# Shaping a nanobody against the toxin CcdB

A lysine in a loop of the toxin CcdB from Leclercia carries a long, positively charged side chain into the site examined here. The starting nanobody meets it with its third complementarity-determining region (CDR3). All structures and effects on binding below are computed, not measured.

Target sequence: MQFCVYRNKGKNKAYPYLLEVQSPLADDYLGAKLVIPLAKSDFFSSKIPERMFPLVVINGQQYRLITADIVAAPNELFGDKVADLRHQSDLIKGAIDFMFYGF

Starting nanobody: QVQLAETGGGLVQPGGARTLSCAASESISRFLLMGWYRQAPGKPRELVAEITRAGVTAYGDSLKGRFTISRDNAANTVNLQMNNLAPEDTALYYCNAFLWRSIKHYDYWGQGTQVTVSS

A model of the two together, with the target as the first chain:
């Protein structure tokens, strides 16, 4: 579901969660969905724009949207849903708009 | 066919340091994730360090602080700085590159470079 967060079943430890950003109107596509990976908030340098990498809270811990790594993840790599961020959709869309258009 | 080439292995004294380098046949910006794994004789292969295209890192248990992974986009390499080496760090070190593409994911592995910590 768009703007919901899922456990990453892939092998990488750096990206424990996947934020689905693909529109449900595009869900007839192949067996993958566009995601923004989430990483723990403490890895960032001060040179990275905060608007492009916004903070969210997942189960009481802070994570950043790694918008620069937006990617199609195979459906088989989606684990359990752990959060629903639809109330922060404007924040997420803003990060995507900054990454793609610079505004 | 993606090819990964490790360099920098060899013999090192306990307490010493070593930098491993992994060169890729294609741009390293193509991969979501690159990393280093190691395997000692009779043991399973284990994660040493990984780095994403965006620069997010993760380390194997107990290795953070001694080992540092970095990307060098200009040299097209992923590097592993290893400090305070001990005999238990003796292993064959492999470069790995990982990518999601459409409905599939792909792993690429180097041949490995031996690091031997002698007394």
């Amino acid at each position: 579901m768009q703007f919901c967060v899922y456990r990453n079943k892939g092998k990488n430890k750096a990206y424990p969660y996947l934020l689905e950003v693909q529109s449900p109107l595009a869900d007839d596509y192949l067996g993958a969905k566009l995601v923004i990976p989430l990483a723990k908030s403490d890895f960032f340098s001060s040179k990275i724009p905060e608007r492009m990498f916004p903070l969210v809270v997942i189960n009481g811990q802070q994570y950043r949207l790694i918008t620069a790594d937006i990617v199609a993840a195979p459906n088989e790599l989606f684990g359990d849903k752990v959060a629903d961020l639809r109330h922060q959709s404007d924040l997420i869309k803003g990060a995507i708009d900054f990454m793609f258009y610079g505004f | 066919q993606v090819q990964l080439a490790e360099t920098g292995g060899g013999l090192v004294q306990p307490g010493g340091a070593r930098t491993l380098s992994c060169a890729a046949s294609e741009s390293i910006s193509r991969f979501l994730l690159m990393g280093w794994y190691r395997q000692a004789p009779g043991k399973p292969r284990e994660l040493v360090a990984e780095i994403t295209r965006a620069g997010v890192t993760a380390y194997g248990d107990s290795l953070k602080g001694r080992f540092t992974i970095s990307r060098d986009n200009a040299a097209n390499t992923v590097n592993l700085q290893m400090n305070n080496l001990a005999p238990e760090d003796t292993a064959l070190y492999y470069c790995n590159a990982f990518l999601w593409r459409s409905i599939k994911h792909y792993d690429y592995w180097g041949q490995g470079t031996q690091v031997t910590v002698s007394s």

Residues are numbered sequentially along each chain, not by an antibody scheme. That lysine is target K11. Every substitution is in the binder and is made on the running best, initially the starting design.

## 1. L32->V + S102->A + K104->L

Binder L32 in CDR1 rests against target D69, while S102 and K104 in CDR3 graze the region around target P74. Checked in silico, the variant looks like a large downgrade and is dropped. It has no reliable modelled pose, so contacts cannot identify the cause.

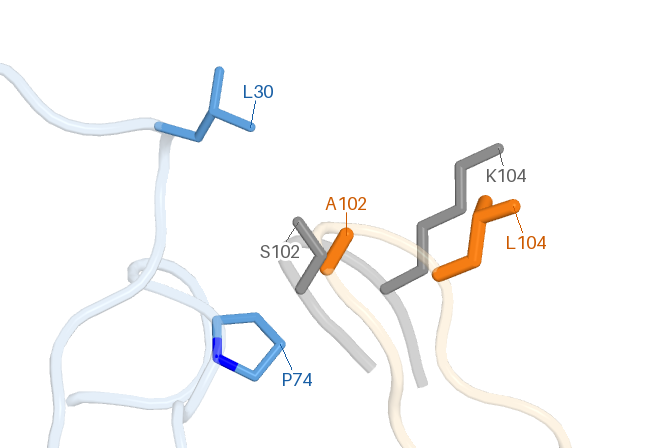
S102->A and K104->L, laid onto the earlier pose near target L30 and P74, with old side chains gray, new ones orange and target residues blue. Dashes in these pictures mark polar contacts in a single prediction; the text goes by what most predictions agree on, which may be fewer bonds.

## 2. L33->I + R101->P + S102->G

Binder L33 lies against target N12, R101 has no steady partner, and S102 brushes target L30, A32, A72 and P74. The binder is now predicted to bind more readily and becomes the running best. I33 keeps the N12 contact, P101 remains unengaged, and framework Y37 reaches target K11. Proline restricts a backbone and glycine permits tight turns, so together they may suit the CDR3 bend, although no substitution is isolated.

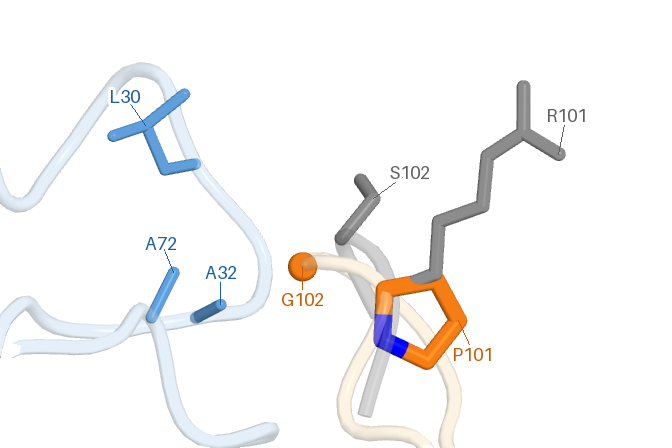
S102->G and R101->P beside target L30, A32 and A72.

## 3. I33->L + N96->D

Binder I33 contacts target N12, and N96 in CDR3 hydrogen-bonds to target K11. The variant's predicted binding falls far below the running best, and it is discarded. L33 still meets N12, and D96 forms a salt bridge with K11, so the contacts do not readily explain the loss. Enclosing a charge at 96 may cost more in lost hydration than the bridge repays.

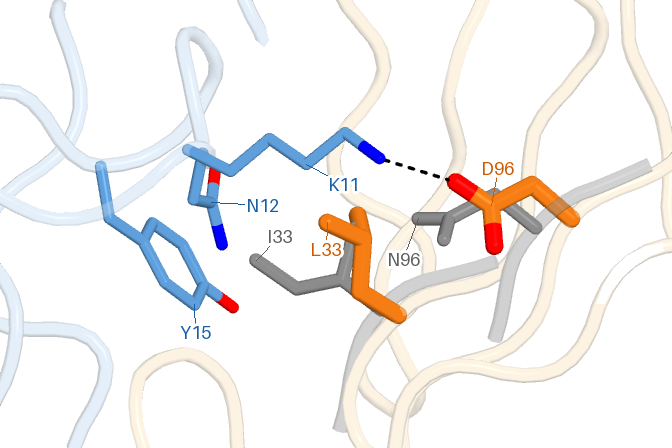
I33->L and N96->D with target K11, N12 and Y15.

## 4. T52->S + T57->E + G102->S

In CDR2, T52 hydrogen-bonds to target Y15 and T57 leans on target F43; binder G102 skims the target near P74. The variant is expected to bind on par with the running best, which stays. S52 retains the hydroxyl and its hydrogen bond, while E57 and S102 touch the target only lightly.

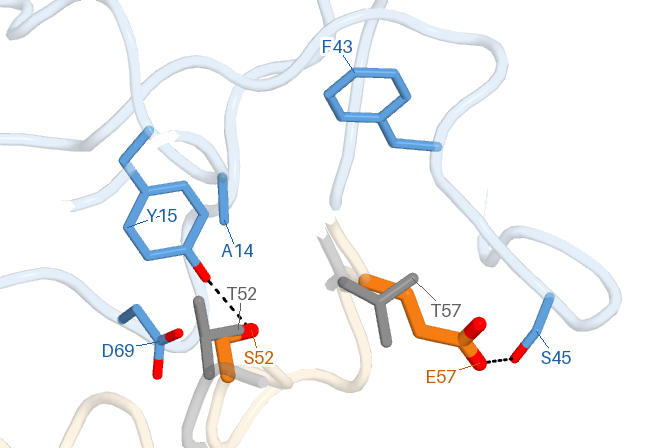
T52->S and T57->E among target A14, Y15, F43, S45 and D69.

## 5. N96->Y

Binder N96 offers its amide to target K11. Tyrosine seems to hurt modelled binding badly and is not kept. The hydrogen bond disappears, Y96 makes only glancing contact, and binder Y37 loses K11 too. Together with variant 3, this suggests that position 96 favors a compact, neutral, polar side chain.

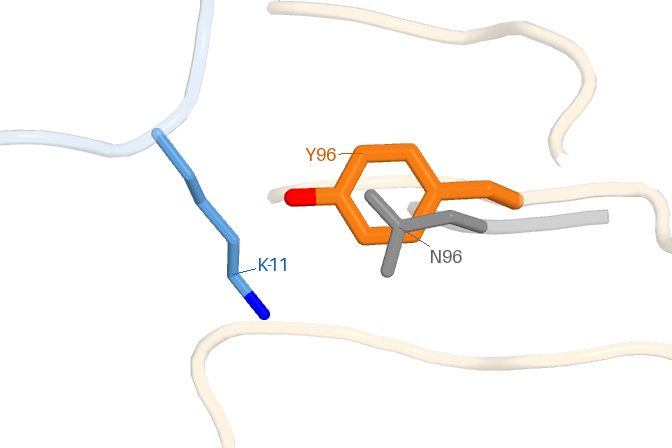
N96->Y beside target K11.

## 6. F98->E

Binder F98 in CDR3 only brushes target K11 and N12. Glutamate increases the predicted affinity, giving a new running best. E98 forms a salt bridge with K11, and binder I103 regains contact with target G31. A poorly engaged ring has become a charge partner that, unlike D96, leaves N96 in place, which probably explains the gain.

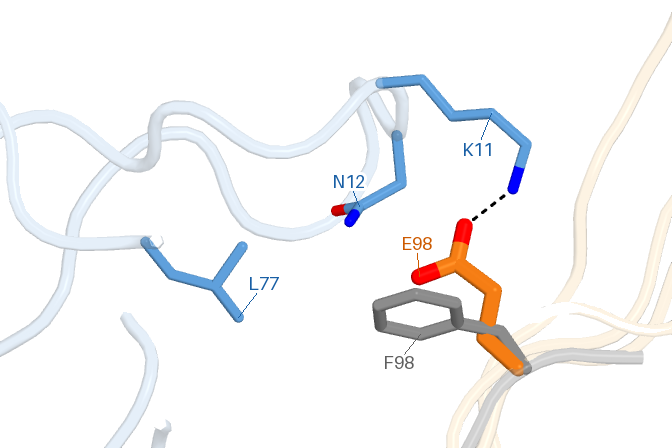
F98->E with target K11, N12 and L77.

## 7. Y59->D

Binder Y59 in CDR2 grazes target K13. Checked in silico, aspartate looks like a wash, and the running best stands. D59 forms no salt bridge, presumably because it lies too far from the lysine's charged tip.

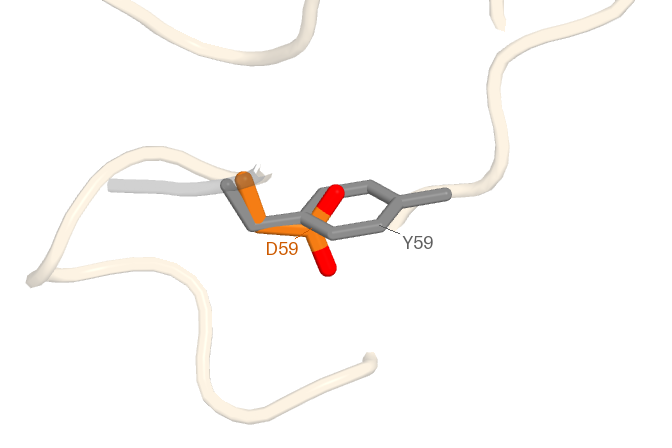
Y59->D, with no target residue close enough to draw.

## 8. I103->A + H105->F

In CDR3, I103 sits against target G31, and H105 lightly touches target P74, E76 and L77. The binder is now predicted to bind more readily and takes over as the running best. A103 keeps the G31 contact, while F105 settles firmly against P74, E76 and L77. A nonpolar ring plausibly suits the proline and leucine better than histidine does, but the two substitutions share the credit.

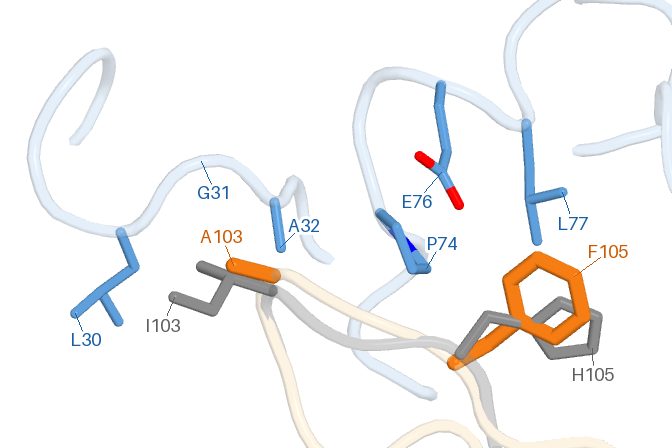
I103->A and H105->F with target L30, G31, A32, P74, E76 and L77.

## 9. R53->Y + W100->Q + F105->L

Binder R53 in CDR2 forms a salt bridge with target D69, W100 in CDR3 covers target L18, V71, A73 and L77, and F105 lies alongside. Predicted binding greatly underperforms the running best, so the variant is rejected. The bridge is lost, Q100 merely grazes target A72, and L105 has no steady contact. Both charge pairing and hydrophobic cover are removed, and either loss could matter.

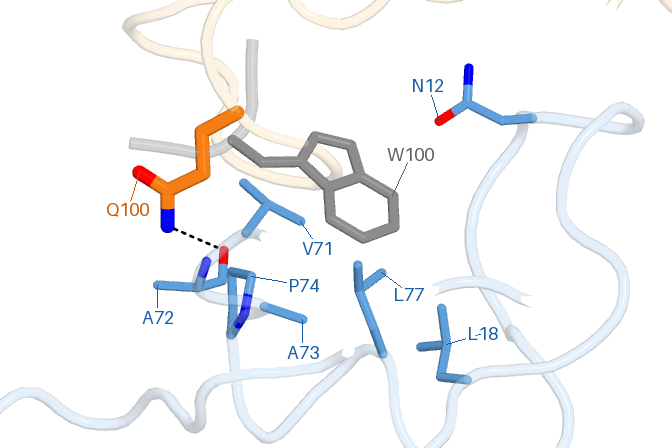
W100->Q with target N12, L18, V71, A72, A73, P74 and L77.

## 10. N96->Y + A103->P

Binder N96 hydrogen-bonds to target K11, and A103 contacts target G31. The variant is predicted to show weaker binding than the running best and is set aside. P103 retains G31, but Y96 rests against K11 without the hydrogen bond, while binder Y37 and E98 lose their hold on that lysine. As in variant 5, the ring seems to disturb its neighbors.

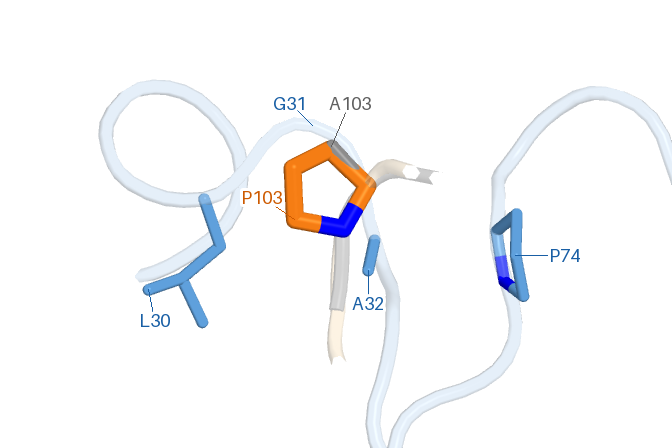
A103->P near target L30, G31, A32 and P74.

## 11. I33->A + K104->L

Binder I33 meets target N12, and K104 grazes target P74. The pair seems to hurt modelled binding and is not retained. L104 remains peripheral, but A33 hardly reaches N12. Binder L32 also loses target Y15 and D69, and A54 loses its backbone hydrogen bond to D69. Bulk at 33 may support these neighbors, though L104 could contribute.

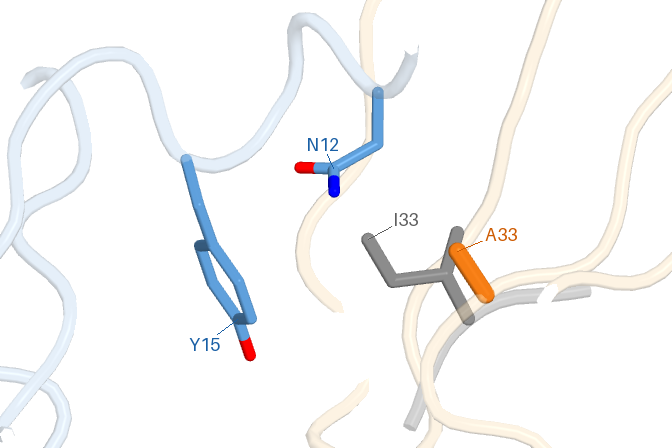
I33->A with target N12 and Y15.

## 12. T52->S + V56->R + A103->G

Binder T52 bonds to target Y15, V56 in CDR2 nestles among target Y15, A39, F43, F44 and I66, and A103 meets target G31. These substitutions sharply decrease predicted affinity and are discarded. S52 keeps its bond, as in variant 4, but R56 loses both phenylalanines, G103 leaves G31, and binder F105 slips off target E76 and L77. Arginine probably suits this hydrophobic patch poorly, and glycine may loosen CDR3.

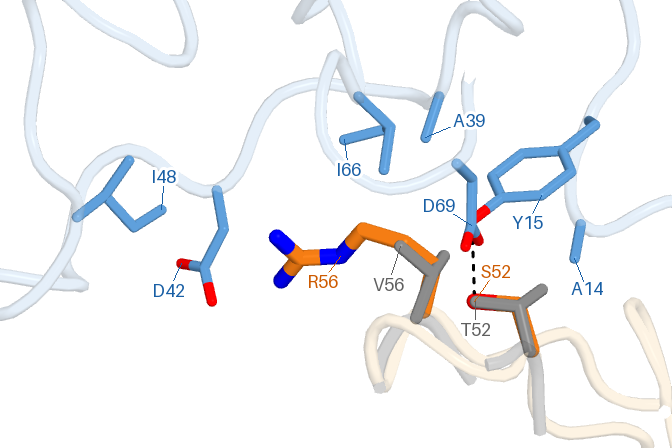
V56->R and T52->S with target A14, Y15, A39, D42, I48, I66 and D69.

## 13. I33->L + T57->I + Y59->H

Binder I33 contacts target N12, while T57 and Y59 skim target F43 and K13, respectively. In silico, the variant looks like a wash, leaving the running best unchanged. All three replacements keep similar contacts. Leucine therefore seems acceptable at 33, which points toward D96 as the problem in variant 3.

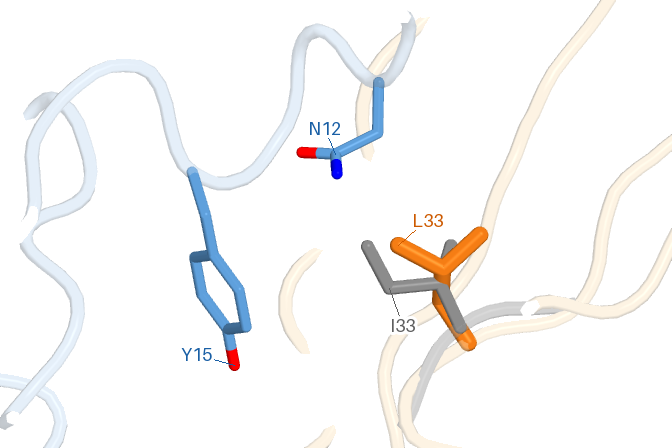
I33->L beside target N12 and Y15.

## 14. L32->A + K104->Y + D107->W

Binder L32 lies against target Y15 and D69, K104 grazes target P74, and D107 in CDR3 forms a salt bridge with target K11. The binder is now predicted to bind far less readily, and the variant is dropped. A32 and Y104 have no steady partners, W107 touches K11 without balancing its charge, and binder A54 loses D69. The loss probably reflects weakening at several places.

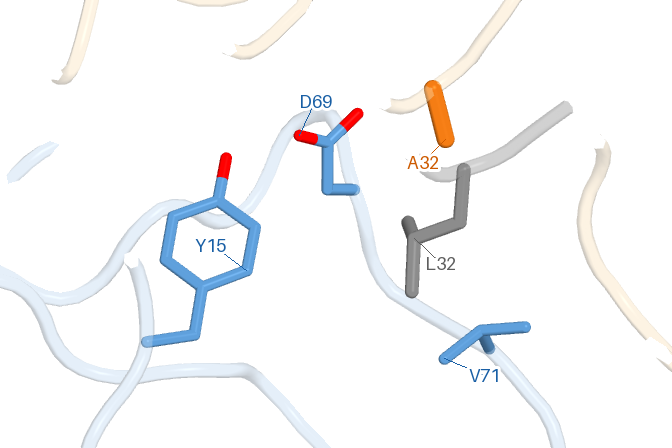
L32->A with target Y15, D69 and V71.

## 15. E50->S + R53->Y

Binder E50 in CDR2 hydrogen-bonds to the backbone of target K13 and A14, and R53 pairs with target D69. Predicted binding trails the running best by a wide margin, so neither substitution is kept. S50 bonds to target N12 instead, apparently too short to reach the backbone groups. Y53 touches D69 but cannot form a salt bridge. Their separate costs remain unknown.

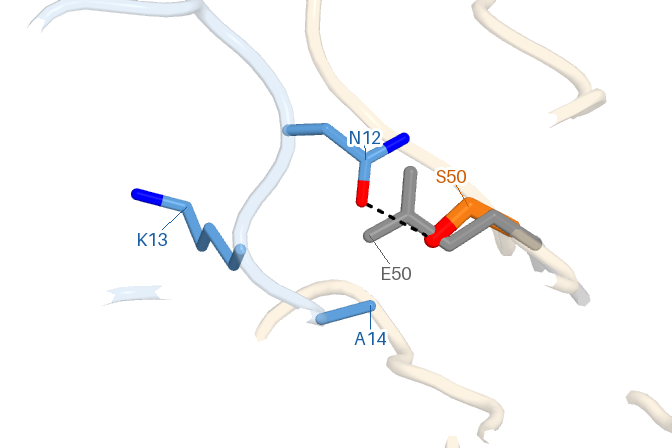
E50->S with target N12, K13 and A14.

## 16. Y59->A

Binder Y59 lightly touches target K13. The variant is expected to bind on par with the running best, which is retained. A59 has no steady contact, and since aspartate and histidine are also tolerated, this side chain probably contributes little.

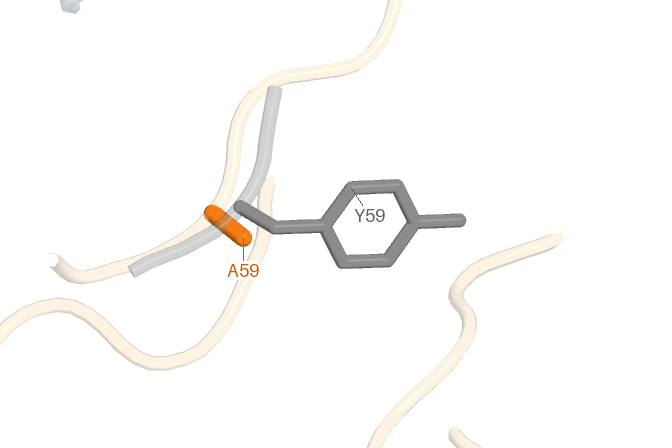
Y59->A, with no target residue near enough to show.

## What this target wants from a binder

The best design is variant 8, carrying L33->I + F98->E + R101->P + S102->G + I103->A + H105->F. Its interface is modelled confidently, and its predicted binding is far better than that of the starting nanobody.

Final nanobody: QVQLAETGGGLVQPGGARTLSCAASESISRFLIMGWYRQAPGKPRELVAEITRAGVTAYGDSLKGRFTISRDNAANTVNLQMNNLAPEDTALYYCNAELWPGAKFYDYWGQGTQVTVSS

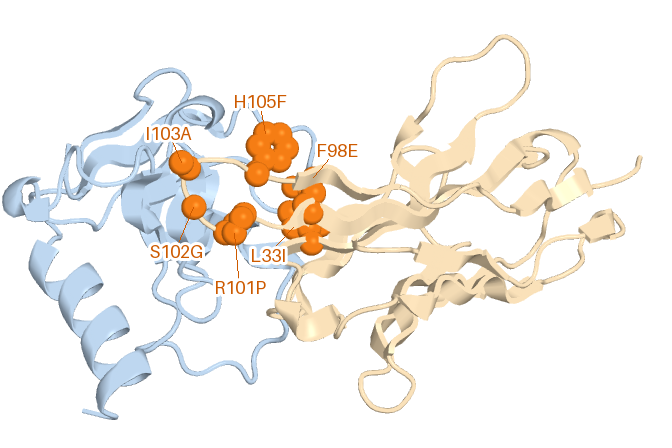
The final complex, with the target pale blue, the binder pale orange and side chains that differ from the start as orange spheres.

The predictions favor surrounding target K11 with a neutral amide at binder 96 and acids at 98 and 107, flanked by framework Y37 and W109. Single substitutions support N96 and E98; the other preferences rest on contacts and combined substitutions. Binder E50 holds the backbone of the same target loop, a hydroxyl at 52 meets target Y15, and R53 answers target D69.

On the nonpolar surfaces, the predictions favor a compact hydrophobic residue at binder 56 for the patch around target F43, and aromatic rings at 100 and 105 for the surface around target V71, P74 and L77. Binder 32 and 33 appear to need leucine-sized side chains, whereas 57 and 59 tolerate variety. The predictions disfavor tyrosine and probably aspartate at 96, a long charged side chain at 56, and combinations that remove the established salt bridges or aromatic cover.